# Designing a minibinder against a barstar domain protein

The target is a Hyphomicrobiales protein containing a barstar (barnase inhibitor) domain. Its site combines an extended N-terminal segment, hydrophobic strand residues with their neighbouring loops, and one side of a helix.

Target sequence: MIRPEPIRLAHGRKAHDGIFEADSGGSPWLAFDEGDDVVFWQPRTGDLATDCNRAFALGQDVIDNPATYSFDCNLNVFANPLDWLQAKRDGIVILDWSRAWSRLQDCPRIAIADELLFQFRRHFEPPHKPEIFVLTGRKAVAA

Starting binder: HSSPLVFLVMNVKDKTLHLVATEEDMKRVMEEHGEENTVALEFSLEVAKVLGKFVPGIKFIVAPELRKLVQ

In silico complex, binder last:
């Protein structure tokens, strides 16, 4: 049996900027503490929202934990929070794909849910490649 | 106010969630469906209700003694 981290119930809605707005008349969401942010999941719609747009992913602490990669294990990336809960929170659910490259580029091994493969390939590239200029004028040794 | 704690047994082969009141019943459900096919979680009743009622396509099976509390 797994004792989950505390999950709270919150009523409200997702605003335009992805911020959760509390509203006692709103729909029920499940709330997960993620460091200095909170991630909210609406199970009926599948929507994800945050308290302050700092969280990259549900379960994000495991990304930099060496134990995640022990014994040739992978960082698992799930398509939705239910799959993540069913996997005993052994992995992540990405909220902000625009940060996927910067947050995951150094991971030794990633196992990604099939339905996310297109989205992963779209976002798991350096967002910008710098222009590269070659230094000229390094002097050759005079003959 | 905290809700009473309950056990939710998820069957990974299908989308079935069993809500049971005791660790003894949790173990019985896991043994019946195979421990390799199930994941058991301890939640507050309020959280378990939201999972069982609102996740699309889920089969929510509630132990008899909990049915009135889930209604």
């Amino acid at each position: 049996m797994i004792r989950p981290e505390p999950i709270r119930l919150a009523h409200g809605r997702k605003a335009h900027d992805g911020i959760f707005e509390a509203d006692s008349g709103g729909s029920p969401w499940l709330a997960f503490d993620e460091g200095d942010d909170v991630v909210f999941w609406q199970p009926r719609t599948g929507d994800l929202a945050t308290d302050c747009n700092r969280a990259f992913a549900l379960g994000q602490d495991v990304i930099d934990n060496p134990a995640t990669y022990s014994f040739d294990c992978n960082l698992n990336v799930f398509a939705n929070p239910l799959d993540w809960l069913q996997a005993k929170r052994d992995g992540i659910v990405i909220l902000d794909w625009s940060r996927a490259w910067s947050r995951l580029q150094d991971c030794p091994r990633i196992a990604i849910a099939d339905e996310l493969l297109f989205q992963f390939r779209r976002h798991f590239e350096p967002p910008h490649k710098p222009e590269i200029f070659v230094l000229t004028g390094r002097k050759a040794v005079a003959a | 106010h905290s809700s009473p704690l309950v056990f939710l047994v998820m069957n990974v082969k299908d989308k079935t969630l069993h809500l049971v009141a005791t660790e003894e019943d949790m173990k019985r459900v896991m043994e019946e469906h195979g421990e390799e096919n199930t994941v058991a979680l301890e939640f507050s009743l309020e959280v378990a209700k939201v999972l069982g009622k609102f996740v699309p396509g889920i089969k929510f099976i509630v132990a008899p003694e909990l049915r009135k509390l889930v209604q």

All structures and binding effects here are computed predictions, plausible but unmeasured. Each trial makes one or more swaps in the parent sequence, the best design so far.

## The binder's second helix and sheet

Problem 1. What does Val47Met do in the second helix?

Solution. It is inferior by the score. Val47 rests against target Ile7 and Leu30, whereas the methionine variant cannot be placed reliably. The longer side chain may not fit there.

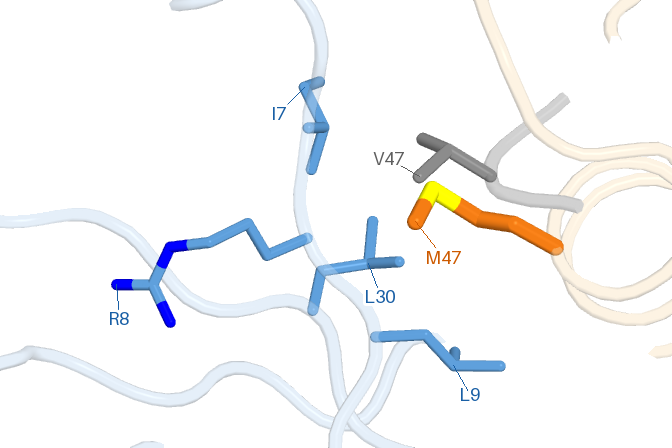
Val47Met beside target Ile7, Arg8, Leu9 and Leu30, with the old side chain gray, the new one orange and target residues blue. Throughout, dashed lines are the polar contacts of just the one model drawn; only those that persist from model to model count as bonds in the text.

Problem 2. How does Met10Glu+Glu42Leu fare in the sheet?

Solution. The pair is predicted to destabilize the complex. In the parent sequence, Met10 meets target Gln86, and Glu42 grazes target Ile2, Arg3 and Pro4. The variant has no dependable pose, and neither swap can be blamed alone.

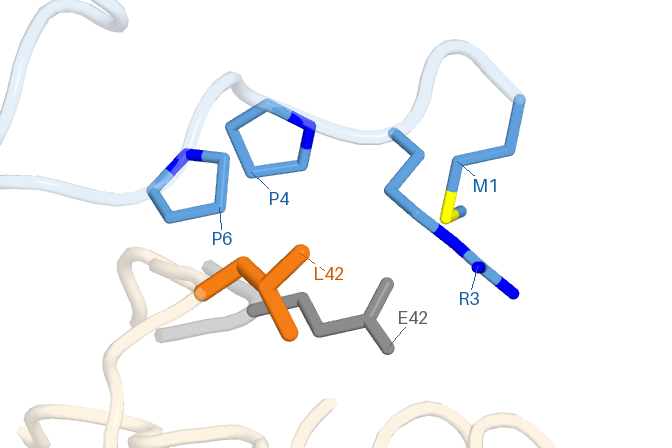
Glu42Leu near target Met1, Arg3, Pro4 and Pro6.

Problem 3. What follows from Leu41Lys in the third strand?

Solution. This variant is inferior by the score. Leu41 lies against target Leu85, a hydrophobic pairing that a charged lysine probably suits poorly. The new binding arrangement is uncertain.

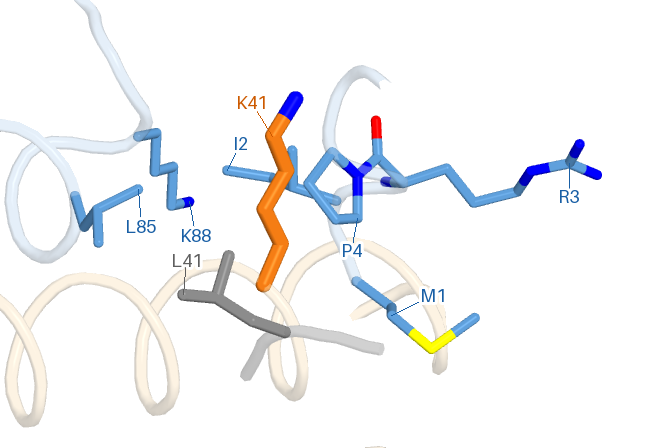
Leu41Lys laid onto the parent's pose, near target Pro4, Leu85 and Lys88.

Problem 4. Does Phe54Tyr matter in the second helix?

Solution. The score is about level, so the parent sequence stays. Both rings contact target Pro28 and Arg44. Tyrosine adds target Pro43 but loses a backbone hydrogen bond to Arg44, perhaps an even trade.

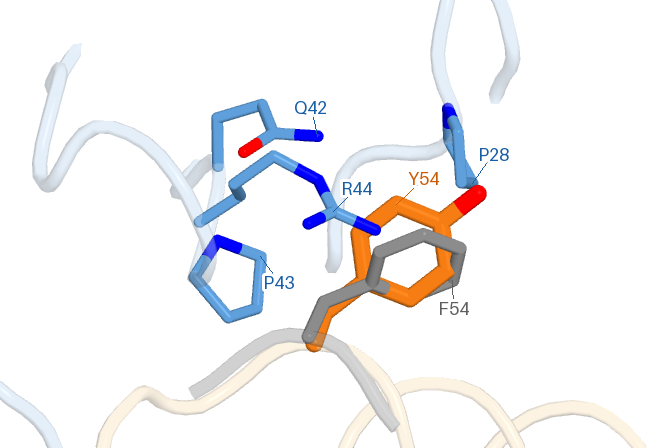
Phe54Tyr beside target Pro28, Gln42, Pro43 and Arg44.

Problem 5. What about Pro56Trp in the following loop?

Solution. It is predicted to destabilize the complex. Pro56 leans on target Arg44, and no convincing pose emerges with tryptophan. Proline restricts the backbone, so replacing it may disturb the loop's shape.

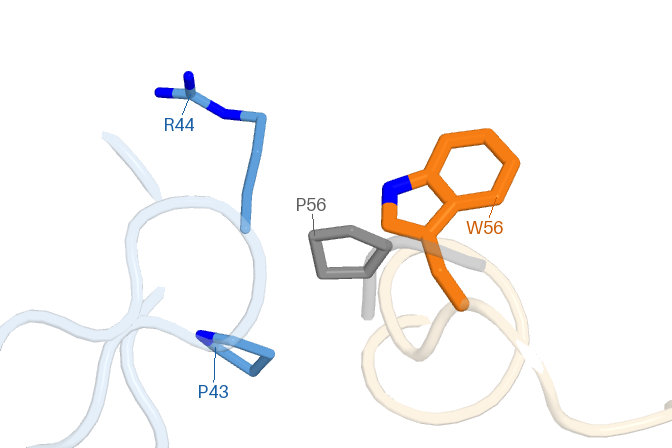
Pro56Trp beside target Pro43 and Arg44.

## The target's N-terminal segment and helix

Problem 6. How does Glu42Ser compare in the third strand?

Solution. It is far superior by the score and becomes the parent sequence. Glutamate skimmed target Ile2, Arg3 and Pro4, while serine only brushes Pro4. Elsewhere, binder Val12 reaches target Gln86 and binder Lys15 forms a salt bridge with target Asp83, although binder Phe43 leaves target Ile7. Removing a negative charge near target Glu5 may help, but the local contacts do not explain so large a gain.

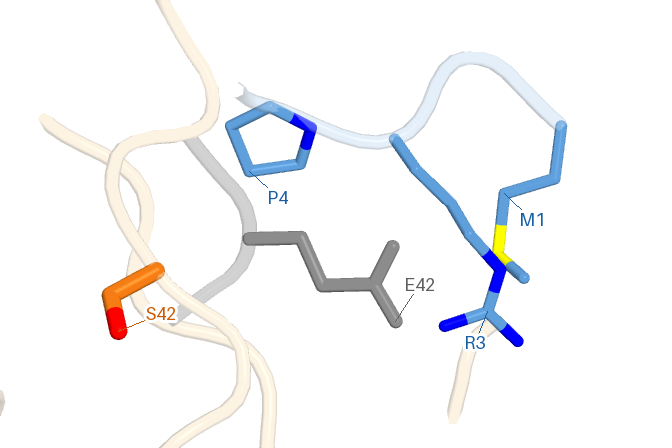
Glu42Ser near target Met1, Arg3 and Pro4.

Problem 7. What does the loop swap Ile58Trp bring?

Solution. It is predicted to stabilize the complex and is carried forward. Isoleucine touched target Leu82, while tryptophan spans Leu82 and Gln86, plausibly covering more of that helix with its broad ring. Binder Leu5, Met26 and Leu41 also gain contacts along the target's N-terminal segment, though others disappear, including binder Lys15's salt bridge.

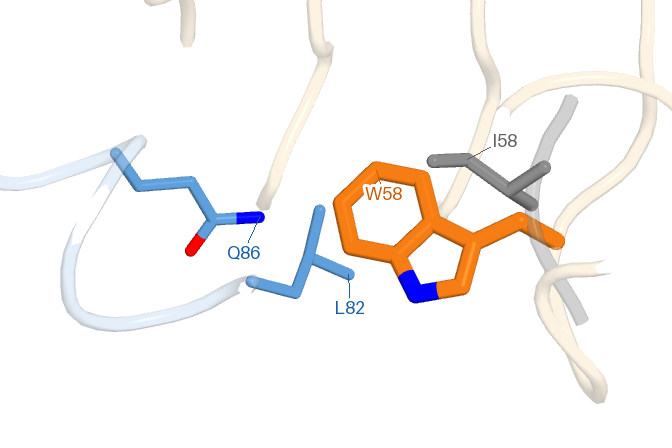
Ile58Trp beside target Leu82 and Gln86.

Problem 8. How does Met10Asn+Met26Trp perform?

Solution. By the score, it is inferior. Met10, in the first strand, contacted target Leu82 and Gln86, and Met26, in the first helix, contacted target Ile2. Neither replacement keeps a consistent contact, so lost packing at either position could be responsible.

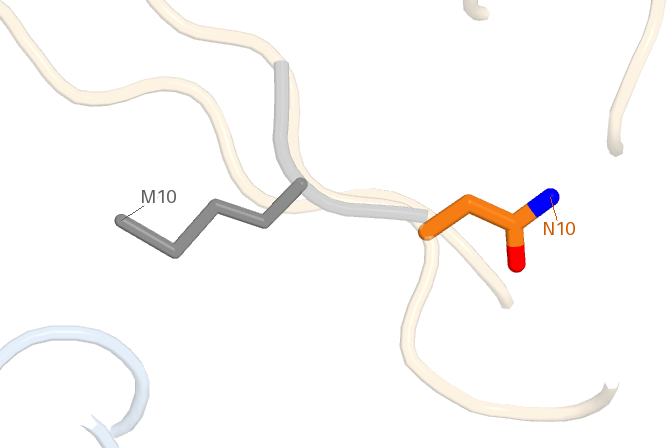
Met10Asn with the old binder laid onto the new pose and no target residue close enough to draw.

## The target's hydrophobic strands

Problem 9. What happens with Phe43Trp+Phe54Tyr?

Solution. The pair is predicted to destabilize the complex greatly. In the third strand, Trp43 keeps phenylalanine's contacts with target Glu5 and Ile7 and adds Leu30 and Leu85, while Tyr54 loses target Pro43. Binder Leu41 parts from target Glu5, Leu85 and Lys88. Since Phe54Tyr alone was neutral earlier, crowding by tryptophan is the likelier cause, though it is not tested alone.

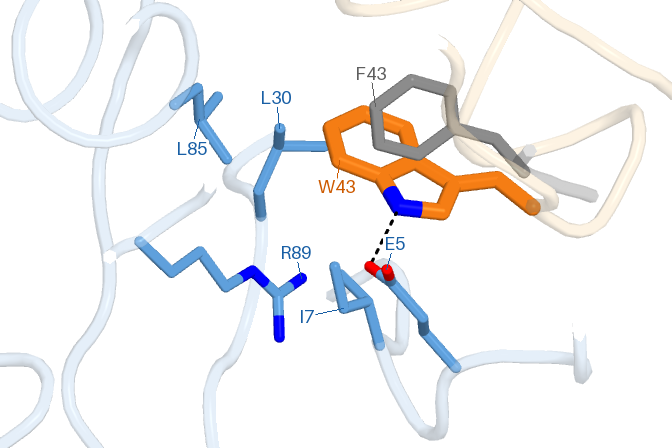
Phe43Trp among target Glu5, Ile7, Leu30, Leu85 and Arg89.

Problem 10. How does Val47Met fare in the current parent sequence?

Solution. Here it is far inferior by the score. Valine still sits against target Ile7 and Leu30, and methionine again leaves the binder's placement unresolved. The swaps adopted since have apparently made no room for it.

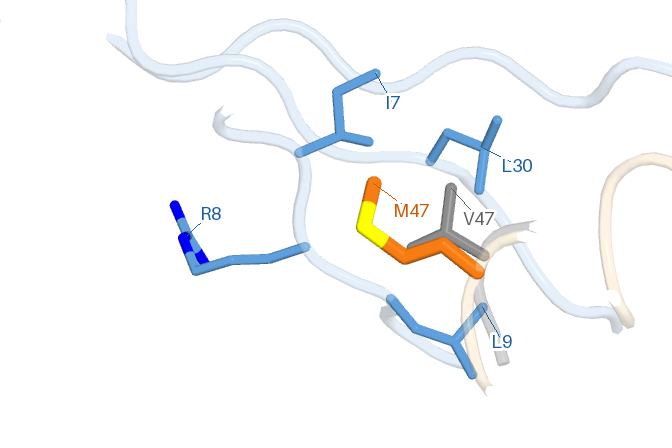
Val47Met laid onto the parent's pose, beside target Ile7, Arg8, Leu9 and Leu30.

Problem 11. What is the effect of Ala40Phe+Val50Ala?

Solution. Strong destabilization is predicted. Val50, in the second helix, touched target Pro28, Leu30 and Pro43, but alanine reaches only Pro28. Ala40, in the third strand, grazed target Ile2 and Lys88, whereas phenylalanine rests on target Pro4. The binder shifts, which could reflect lost hydrophobic packing, added bulk or both.

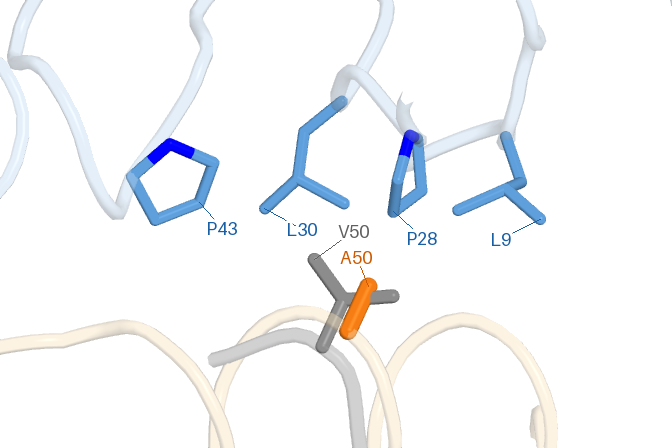
Val50Ala beside target Leu9, Pro28, Leu30 and Pro43.

## The flanks of the site

Problem 12. What does Ser42Tyr change?

Solution. It is comparable by the score, and serine stays. Both residues make a backbone hydrogen bond to target Glu5. Tyrosine adds packing against target Ile2, Arg3 and Pro4, possibly offset by losses such as binder Trp58's contact with target Gln86. Small size therefore seems unnecessary here.

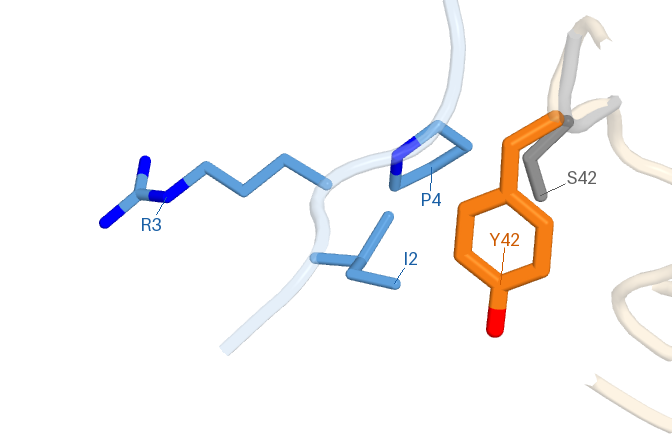
Ser42Tyr beside target Ile2, Arg3 and Pro4.

Problem 13. How does Val12Lys+Leu17Phe compare?

Solution. Superior by the score, it becomes the parent sequence. Lys12, in a loop, only brushes target Gln86, as valine did. In the second strand, Leu17 had no lasting target contact, whereas Phe17 reaches target Leu82. That hydrophobic contact is a plausible explanation, but the two swaps are not tested separately.

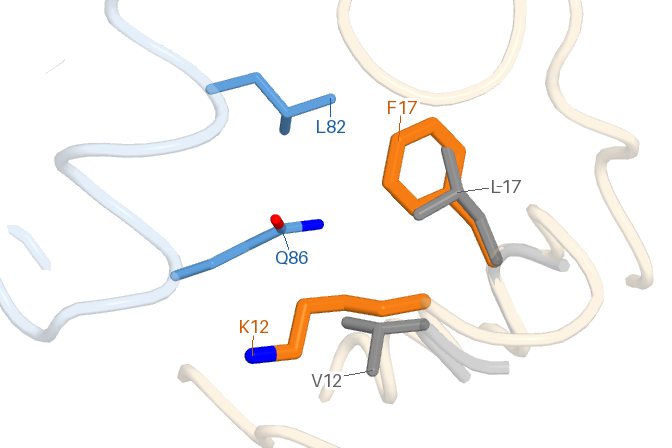
Val12Lys+Leu17Phe near target Leu82 and Gln86.

## Along the binder's second helix

Problem 14. What does Phe54Tyr do in this setting?

Solution. Predicted stability is essentially unchanged, and phenylalanine stays. Tyrosine retains the contacts with target Pro28 and Arg44 and adds Pro43, so its hydroxyl seems tolerated without offering an advantage.

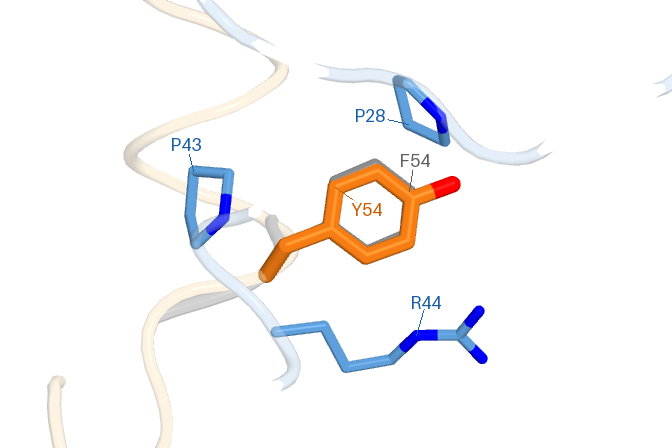
Phe54Tyr beside target Pro28, Pro43 and Arg44.

Problem 15. How does Val50Ile perform?

Solution. It roughly ties by the score and is not adopted. Both side chains contact target Pro28, Leu30 and Pro43. Isoleucine shares valine's branching next to the backbone, and its extra carbon apparently fits.

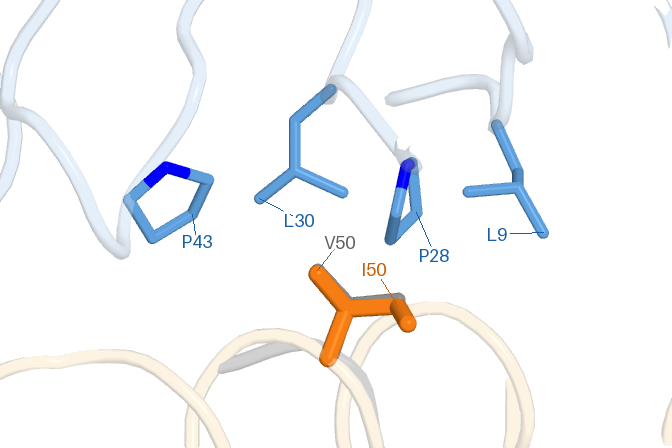
Val50Ile beside target Leu9, Pro28, Leu30 and Pro43.

Problem 16. What follows from Val47Leu?

Solution. It is predicted to destabilize the complex severely. Leucine keeps target Leu30 but exchanges target Ile7 for Leu9. The whole binder moves, and its Phe17 loses target Leu82. Together with the methionine results, this suggests a space too tight for anything longer than valine.

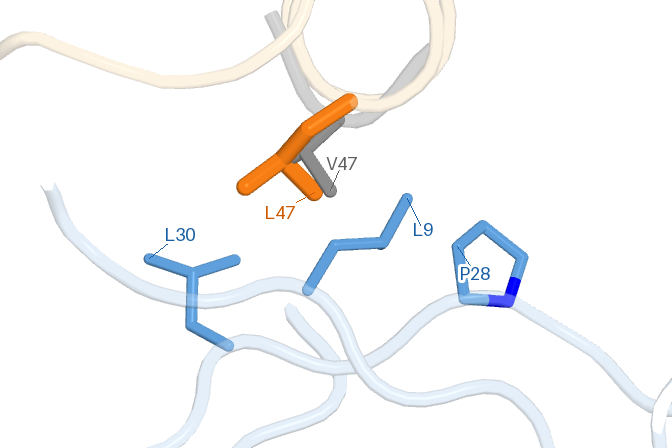
Val47Leu with the old binder laid onto the new pose, near target Leu9, Pro28 and Leu30.

Problem 17. What happens with Leu41Phe+Phe54Glu?

Solution. The score is about the same, so the parent sequence stays. Phe41 keeps leucine's contacts with target Glu5 and Leu85 and adds Lys88. Glu54 retains packing against target Pro28 and Arg44, and adds target Pro43, a hydrogen bond to target Gln42 and a salt bridge with Arg44. These polar interactions may replace what the ring provided, or the two swaps may offset each other.

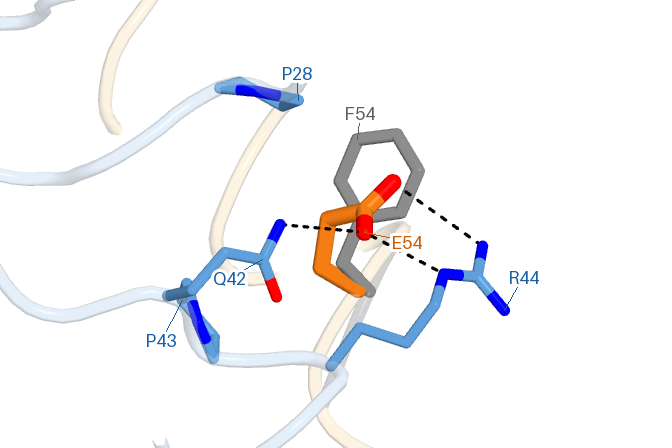
Phe54Glu beside target Pro28, Gln42, Pro43 and Arg44.

## The whole interface

The best design comes from trial 13 and carries Val12Lys+Leu17Phe+Glu42Ser+Ile58Trp. It is far superior to the start by the score, with a confidently predicted interface.

Final binder: HSSPLVFLVMNKKDKTFHLVATEEDMKRVMEEHGEENTVALSFSLEVAKVLGKFVPGWKFIVAPELRKLVQ

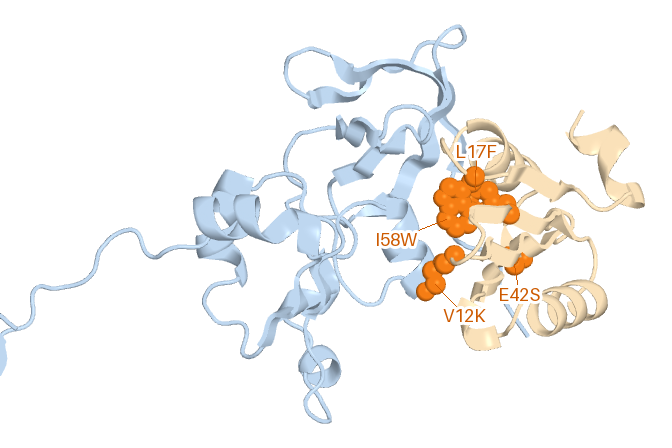
The final complex, with the target pale blue, the binder pale orange and side chains that differ from the start as orange spheres.

The predictions favor compact hydrophobic side chains over target Ile7, Pro28 and Leu30: valine at binder position 47, and valine or isoleucine at 50. Against the target's helix, they favor binder Trp58, Phe17 as introduced with Lys12, and a hydrophobic residue at 41. Binder position 42 pairs its backbone with target Glu5 and does best with uncharged serine or tyrosine. Binder position 54 is more permissive, accepting phenylalanine, tyrosine or, alongside Phe41, glutamate.

In the binder, the predictions argue against longer side chains at 47, lysine at 41, glutamate at 42 and tryptophan in place of Pro56. With less certainty, because the evidence comes from paired swaps, they also favor keeping Met10, Met26, Ala40 and Phe43, and avoiding alanine at 50.